# Reshaping a minibinder for a DUF7370 family protein

The starting design is an 86-residue minibinder with four helices, and the prediction finds no settled way for it to sit on its target, a DUF7370 family protein from Morganellaceae.

Target sequence: MQITLDDVKPMIAELGFTLPDSVLSLLLSQVNAKSGCLEANYDETTQKLLLIYTVVRLASLSGARKDIITERS

Starting design: KISKSIRELIEKLTFLLEYGNDPETIIEILENLKKTLKENGYIQIAKIVSEVIDTIKKIIKNGGKNPKEIIKEIIEIVIEILLILI

A model of the two together, with the target as the first chain:
Amino acid sequence: MQITLDDVKPMIAELGFTLPDSVLSLLLSQVNAKSGCLEANYDETTQKLLLIYTVVRLASLSGARKDIITERS
Amino acid sequence: KISKSIRELIEKLTFLLEYGNDPETIIEILENLKKTLKENGYIQIAKIVSEVIDTIKKIIKNGGKNPKEIIKEIIEIVIEILLILI
């Protein structure tokens, strides 16, 4: 299962992340390369959701959010 | 406002996952979530929720292996995305 920049970029922006397309493309390449293990356990649409979520999680870990927390609570 | 509405929907989803995995009720809550997201300008997240609804309907229709567990995993992902949003 492969996801594209169009699958993730608008949603990433709505969540408040600012990432260059080149960074998103690299994250996509990494996530798409690992997608084969999902095929045995999930249907195509579920695989897409998991891949999109994984990109979102990686973006979140990178600290690329533009409106997140100046506070540490 | 949006955060409160979303939290209430998350709480309903969490309750259903723990005490009653009723797919029709889950779909109803997800439809309300989709509407709330669209009304507040979160069009792409609402689109994801719409795809989740369609997936759950397919899982119910097709059965498959452990349909309730797969639905639970999908809903947990939705909740995690919503928690990022709020």

Every structure and outcome here is computed, and none is measured in an experiment. Each variant is compared with the template, meaning the best design so far. Substitutions are always in the binder.

## Ser3 to Leu

Is Ser3 to Leu an improvement or a regression in predicted binding? Neither; it performs on par and is not kept. The position lies in helix 1, and the binder's placement is uncertain with either side chain.

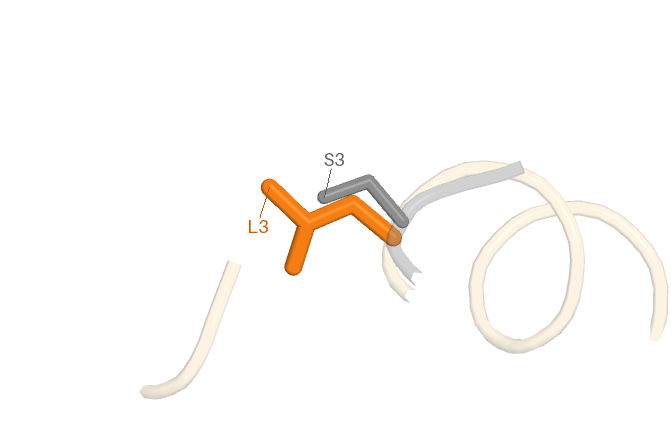
Ser3 to Leu, with the old side chain gray and the new one orange; target residues, blue in close-ups, are too distant to appear here. The close-ups each come from a single predicted structure, whose polar contacts are dashed; the text follows the consensus of the predictions, so the two can differ.

## Ile84 to Val

Does Ile84 to Val leave predicted binding intact? No, it impairs it. Valine shortens this helix 4 side chain by one carbon, perhaps giving up useful hydrophobic surface, but neither design has reliable contacts to confirm that.

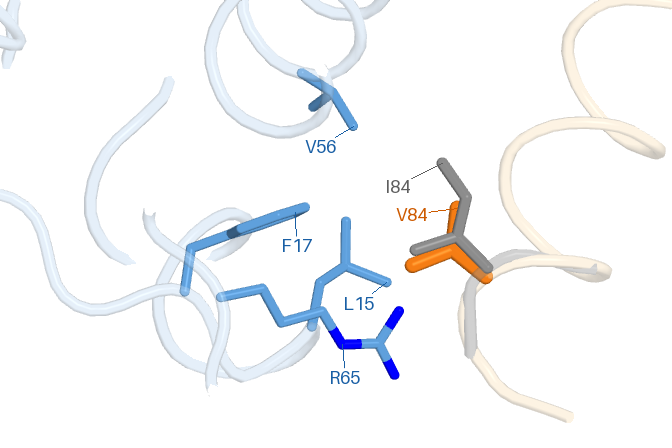
Ile84 to Val, with target Leu15, Phe17, Val56 and Arg65.

## Glu69 to Arg and Glu80 to Gly

Are Glu69 to Arg and Glu80 to Gly likely to hurt the interaction? No, they are predicted to help, and this variant becomes the template.

The binder now takes a defined position. In helix 4, Gly80 grazes target Tyr53, while Arg69 has no lasting target contact. Removing the glutamate at 80 may let the helix approach the tyrosine ring, and the pair also makes the binder less negative. Neither substitution can be credited alone.

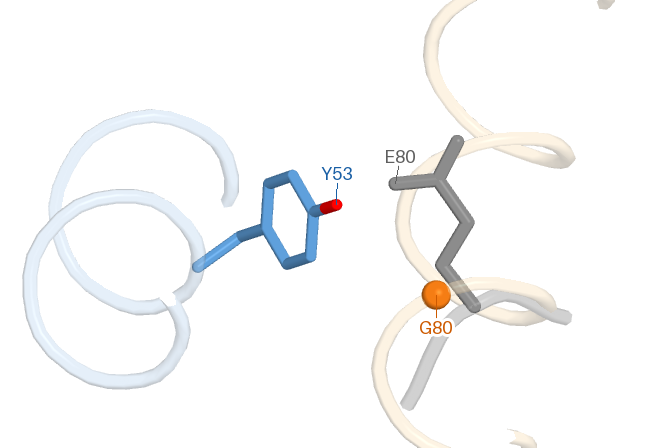
Glu80 to Gly, with target Tyr53.

## Ile43 to Thr and Ile86 to Phe

After Ile43 to Thr and Ile86 to Phe, does predicted binding go down? Yes, sharply, and the placement becomes uncertain.

In the template, Ile43 of helix 3 makes a backbone hydrogen bond to target Glu14, while the terminal Ile86 has no steady partner on the target. Threonine has the same backbone, so these contacts do not explain the loss.

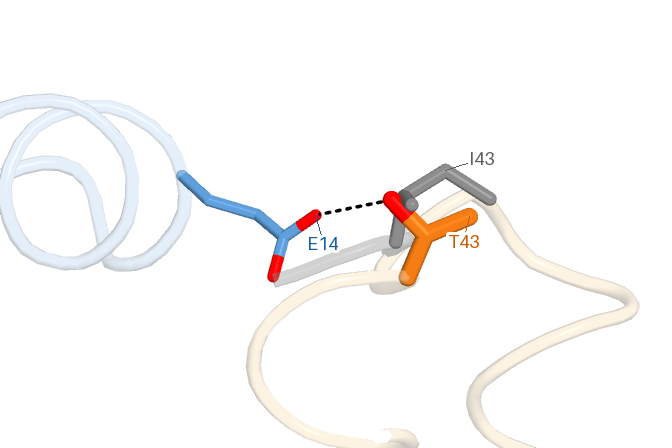
Ile43 to Thr, with target Glu14.

## Val52 to Glu and Glu73 to Ser

Are Val52 to Glu and Glu73 to Ser harmful or helpful to the modelled complex? Very harmful; the binder no longer settles in place.

Val52 in helix 3 rests against target Leu49, and Glu73 in helix 4 hydrogen-bonds to target Tyr42. The variant puts a charge where a hydrophobic contact was, and serine may be too short to reach the tyrosine. Either could account for the drop.

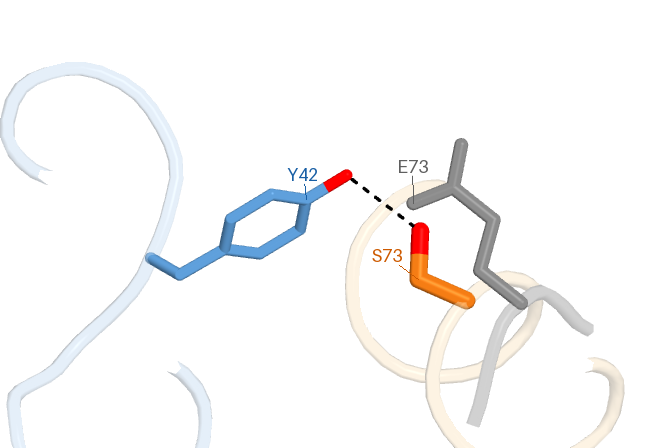
Glu73 to Ser, with target Tyr42.

## Glu51 to Arg and Glu73 to Gln

Is the variant with Glu51 to Arg and Glu73 to Gln an improvement or a regression? A large predicted regression, with no dependable placement.

Glu51 in helix 3 only brushes target Thr45 and Leu49, but arginine reverses its charge. Glutamine at 73 keeps glutamate's length and, being neutral, may accept the hydrogen bond from target Tyr42 less well. The two effects cannot be separated.

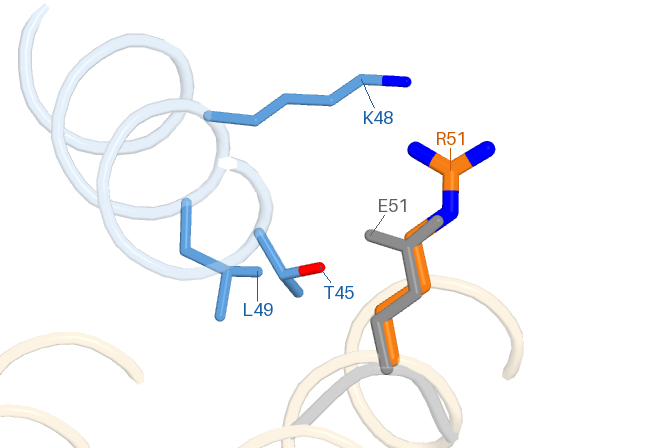
Glu51 to Arg, laid onto the template's pose, with target Thr45, Lys48 and Leu49.

## Ile45 to Tyr

Does Ile45 to Tyr leave predicted binding intact? No, it impairs it severely.

Ile45, early in helix 3, nestles against target Met11 and Leu15 and makes a backbone hydrogen bond to target Glu14. Tyrosine alone is enough to unsettle the whole arrangement, which suggests that this spot fits an aliphatic side chain and lacks room for a ring.

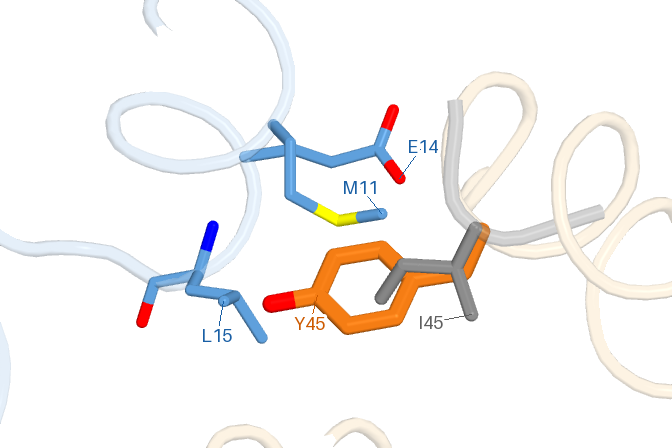
Ile45 to Tyr, laid onto the template's pose, with target Met11, Glu14 and Leu15.

## Glu51 to Gly and Ile77 to Gln

Are Glu51 to Gly and Ile77 to Gln likely to hurt the interaction? Yes, the predicted loss is large, and no clear binding mode remains.

Ile77 in helix 4 lies against target Leu49, Leu50 and Tyr53, a hydrophobic patch that a polar amide probably suits poorly. Glycine at 51 gives up only light contacts but could also loosen helix 3.

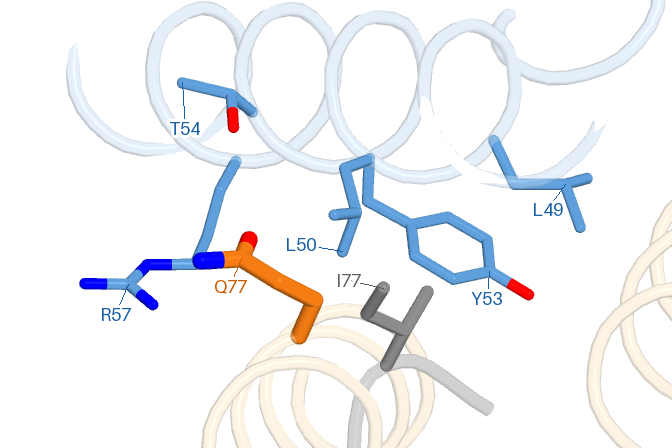
Ile77 to Gln, with target Leu49, Leu50, Tyr53, Thr54 and Arg57.

## Gln44 to Leu and Ile86 to Val

After Gln44 to Leu and Ile86 to Val, does predicted binding go down? Yes, steeply, leaving the binder's position unresolved.

Gln44 in helix 3 lies across target Pro10, Met11 and Glu14, with a backbone hydrogen bond to that glutamate. Branched, nonpolar leucine may fit this partly charged surface less well. Ile86 has no steady target contact, though its substitution may still contribute.

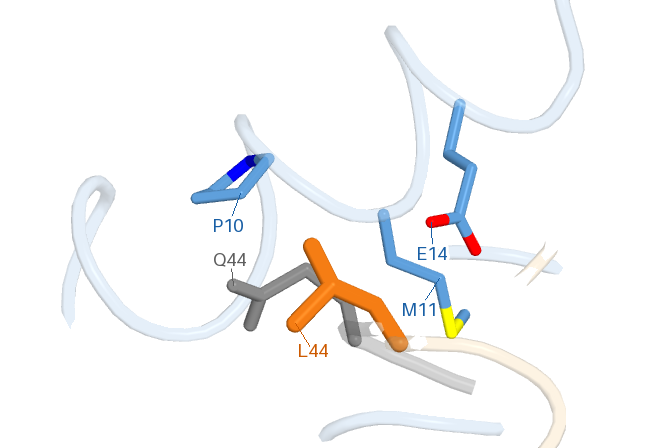
Gln44 to Leu, with target Pro10, Met11 and Glu14.

## Ile77 to Val and Leu85 to Glu

Are Ile77 to Val and Leu85 to Glu harmful or helpful to the modelled complex? Strongly harmful, and the defined pose is lost.

Valine offers less surface to target Leu49, Leu50 and Tyr53. At the end of helix 4, glutamate replaces a leucine that leans on target Leu15. Both substitutions plausibly weaken hydrophobic packing.

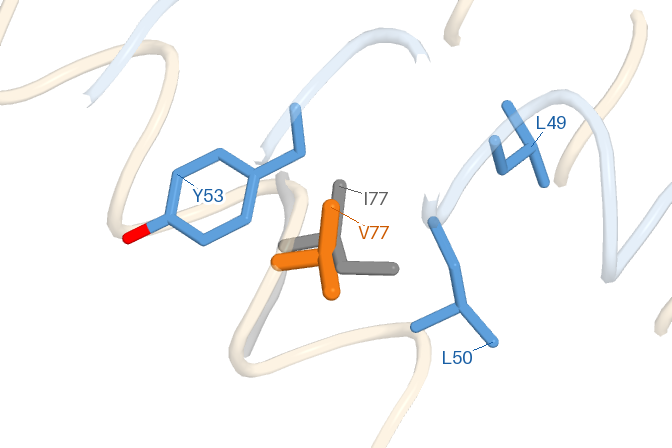
Ile77 to Val, laid onto the template's pose, with target Leu49, Leu50 and Tyr53.

## Ile48 to Phe

Is Ile48 to Phe an improvement or a regression in predicted binding? A large improvement, and it becomes the template.

Ile48 in helix 3 touches target Met11 and Leu49. Phenylalanine keeps both and also reaches target Ile52, so the ring probably fills hydrophobic space that isoleucine leaves open. Farther along the helix, binder Thr55 gains contact with target Thr45, Thr46 and Leu49, suggesting a closer fit.

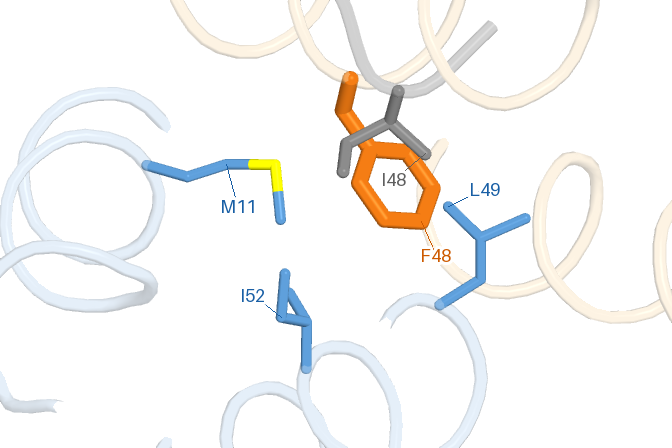
Ile48 to Phe, with target Met11, Leu49 and Ile52.

## Lys4 to Arg

Does Lys4 to Arg leave predicted binding intact? Yes, essentially untouched, and the template stays. This helix 1 position keeps its positive charge, and neither side chain engages the target consistently.

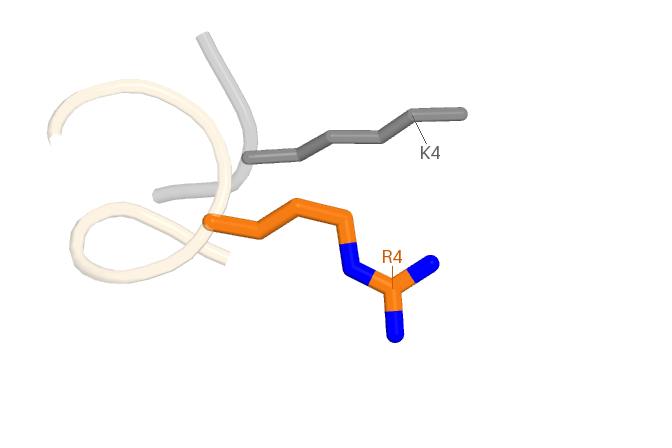
Lys4 to Arg, with no target residue near enough to draw.

## Ile45 to Phe and Ile84 to Ala

Are Ile45 to Phe and Ile84 to Ala likely to hurt the interaction? Yes, badly in the prediction, which can no longer place the binder reliably.

Ile84 sits against target Leu15, Phe17 and Ser60, with a backbone hydrogen bond to target Arg65. Alanine removes most of that side chain. Phenylalanine at 45 may meanwhile crowd target Met11 and Leu15, as suspected for tyrosine.

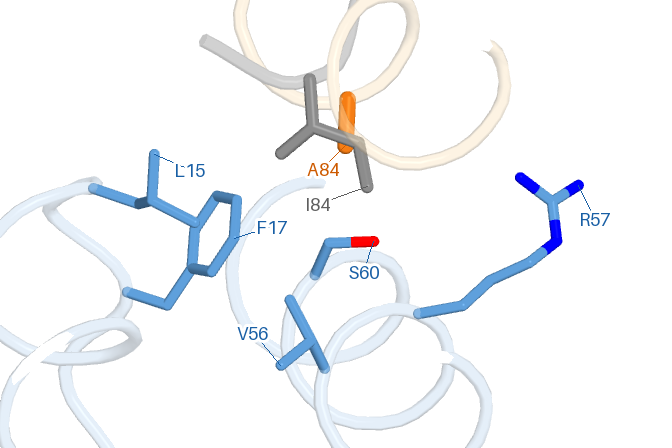
Ile84 to Ala, with target Leu15, Phe17, Val56, Arg57 and Ser60.

## Phe48 to Ile and Val52 to Ile

After Phe48 to Ile and Val52 to Ile, does predicted binding go down? Yes, a long way.

The reversal at 48 removes the ring that reaches target Ile52. Yet the previous template holds a defined pose with Ile48, while this variant, differing from it only at 52, does not. Binder Val52 therefore seems to have little spare room against target Leu49, at least alongside Ile48.

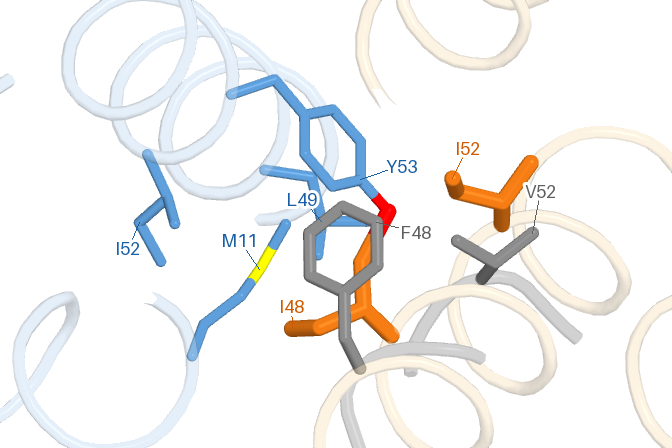
Phe48 to Ile and Val52 to Ile, with target Met11, Leu49, Ile52 and Tyr53.

## Ile43 to Leu and Ile70 to Val

Are Ile43 to Leu and Ile70 to Val harmful or helpful to the modelled complex? Neither; they are roughly neutral and are not carried forward.

Leu43 retains the backbone hydrogen bond to target Glu14, and Val70 in helix 4 still meets target Tyr42. Similar aliphatic side chains appear to do the same jobs here.

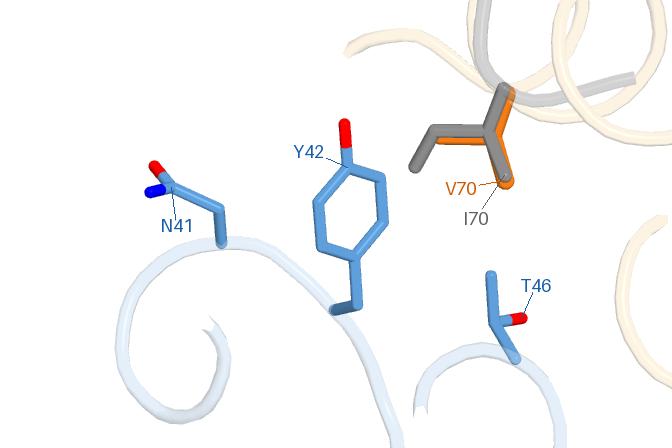
Ile70 to Val, with target Asn41, Tyr42 and Thr46.

## Glu73 to Tyr

Is Glu73 to Tyr an improvement or a regression in predicted binding? A regression.

Glu73 both hydrogen-bonds to target Tyr42 and lies against it, whereas the new tyrosine only skims it. Binder Thr55 gains a hydrogen bond to target Thr45, apparently too little to compensate. A preference for glutamate's reach and charge would also fit the earlier serine and glutamine variants.

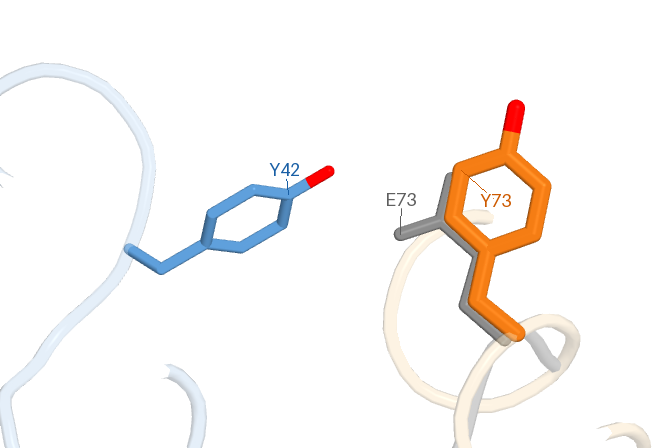
Glu73 to Tyr, with target Tyr42.

## Lys1 to Ser and Ile74 to Leu

Do Lys1 to Ser and Ile74 to Leu leave predicted binding intact? Yes, and they improve it, so both are kept.

Position 1 has no lasting target contact before or after. In helix 4, Ile74 touches target Thr46 and Leu49, while Leu74 keeps only Leu49. The contacts do not explain the gain, although leucine generally favors a helix more than isoleucine does.

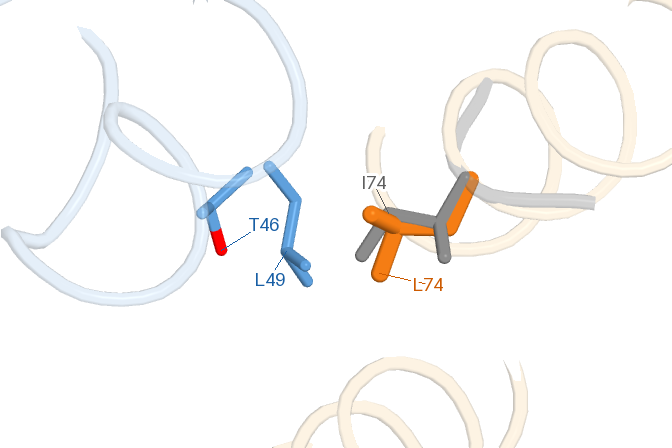
Ile74 to Leu, with target Thr46 and Leu49.

## The final design and what the target wants

The best design overall carries Lys1 to Ser, Ile48 to Phe, Glu69 to Arg, Ile74 to Leu and Glu80 to Gly. It is predicted to bind far better than the start, through a confidently modelled interface.

Final design: SISKSIRELIEKLTFLLEYGNDPETIIEILENLKKTLKENGYIQIAKFVSEVIDTIKKIIKNGGKNPKRIIKELIEIVIGILLILI

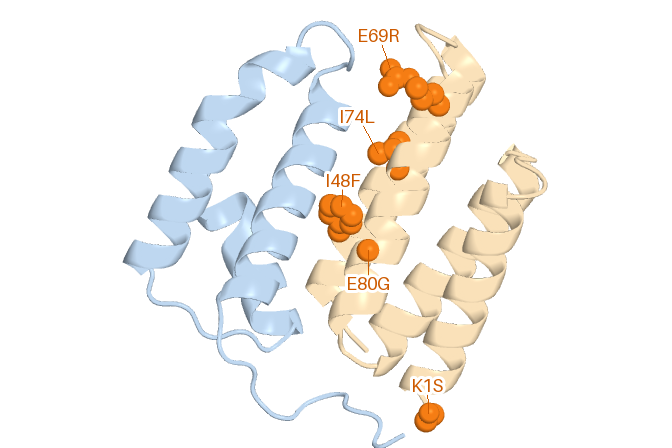
The final complex, with the target pale blue, the binder pale orange and side chains that differ from the start as orange spheres.

The predictions favor a largely hydrophobic face built from binder helices 3 and 4. On helix 3, that means aliphatic Ile45 against target Met11 and Leu15, aromatic Phe48 reaching target Ile52, and small Val52 beside target Leu49. On helix 4, Leu74, Ile77 and Ile81 together cover target Leu49, Leu50 and Tyr53, while Ile84 and Leu85 gather around target Leu15. A minimal residue at 80 may help, though glycine appears there only together with Arg69.

Polar contacts frame this face. Binder residues 43 to 45, including Gln44, make backbone hydrogen bonds to target Glu14, and residues 84 and 85 do so to target Arg65. Glutamate is the favored side chain at 73, facing target Tyr42.

The predictions argue most directly against tyrosine at 45 or 73, valine at 84 and extra bulk at 52. Less certainly, since the evidence comes from paired substitutions, they disfavor charge at 52 or 85, a smaller or polar residue at 77, threonine at 43, leucine at 44, and replacing Glu51 or Ile86.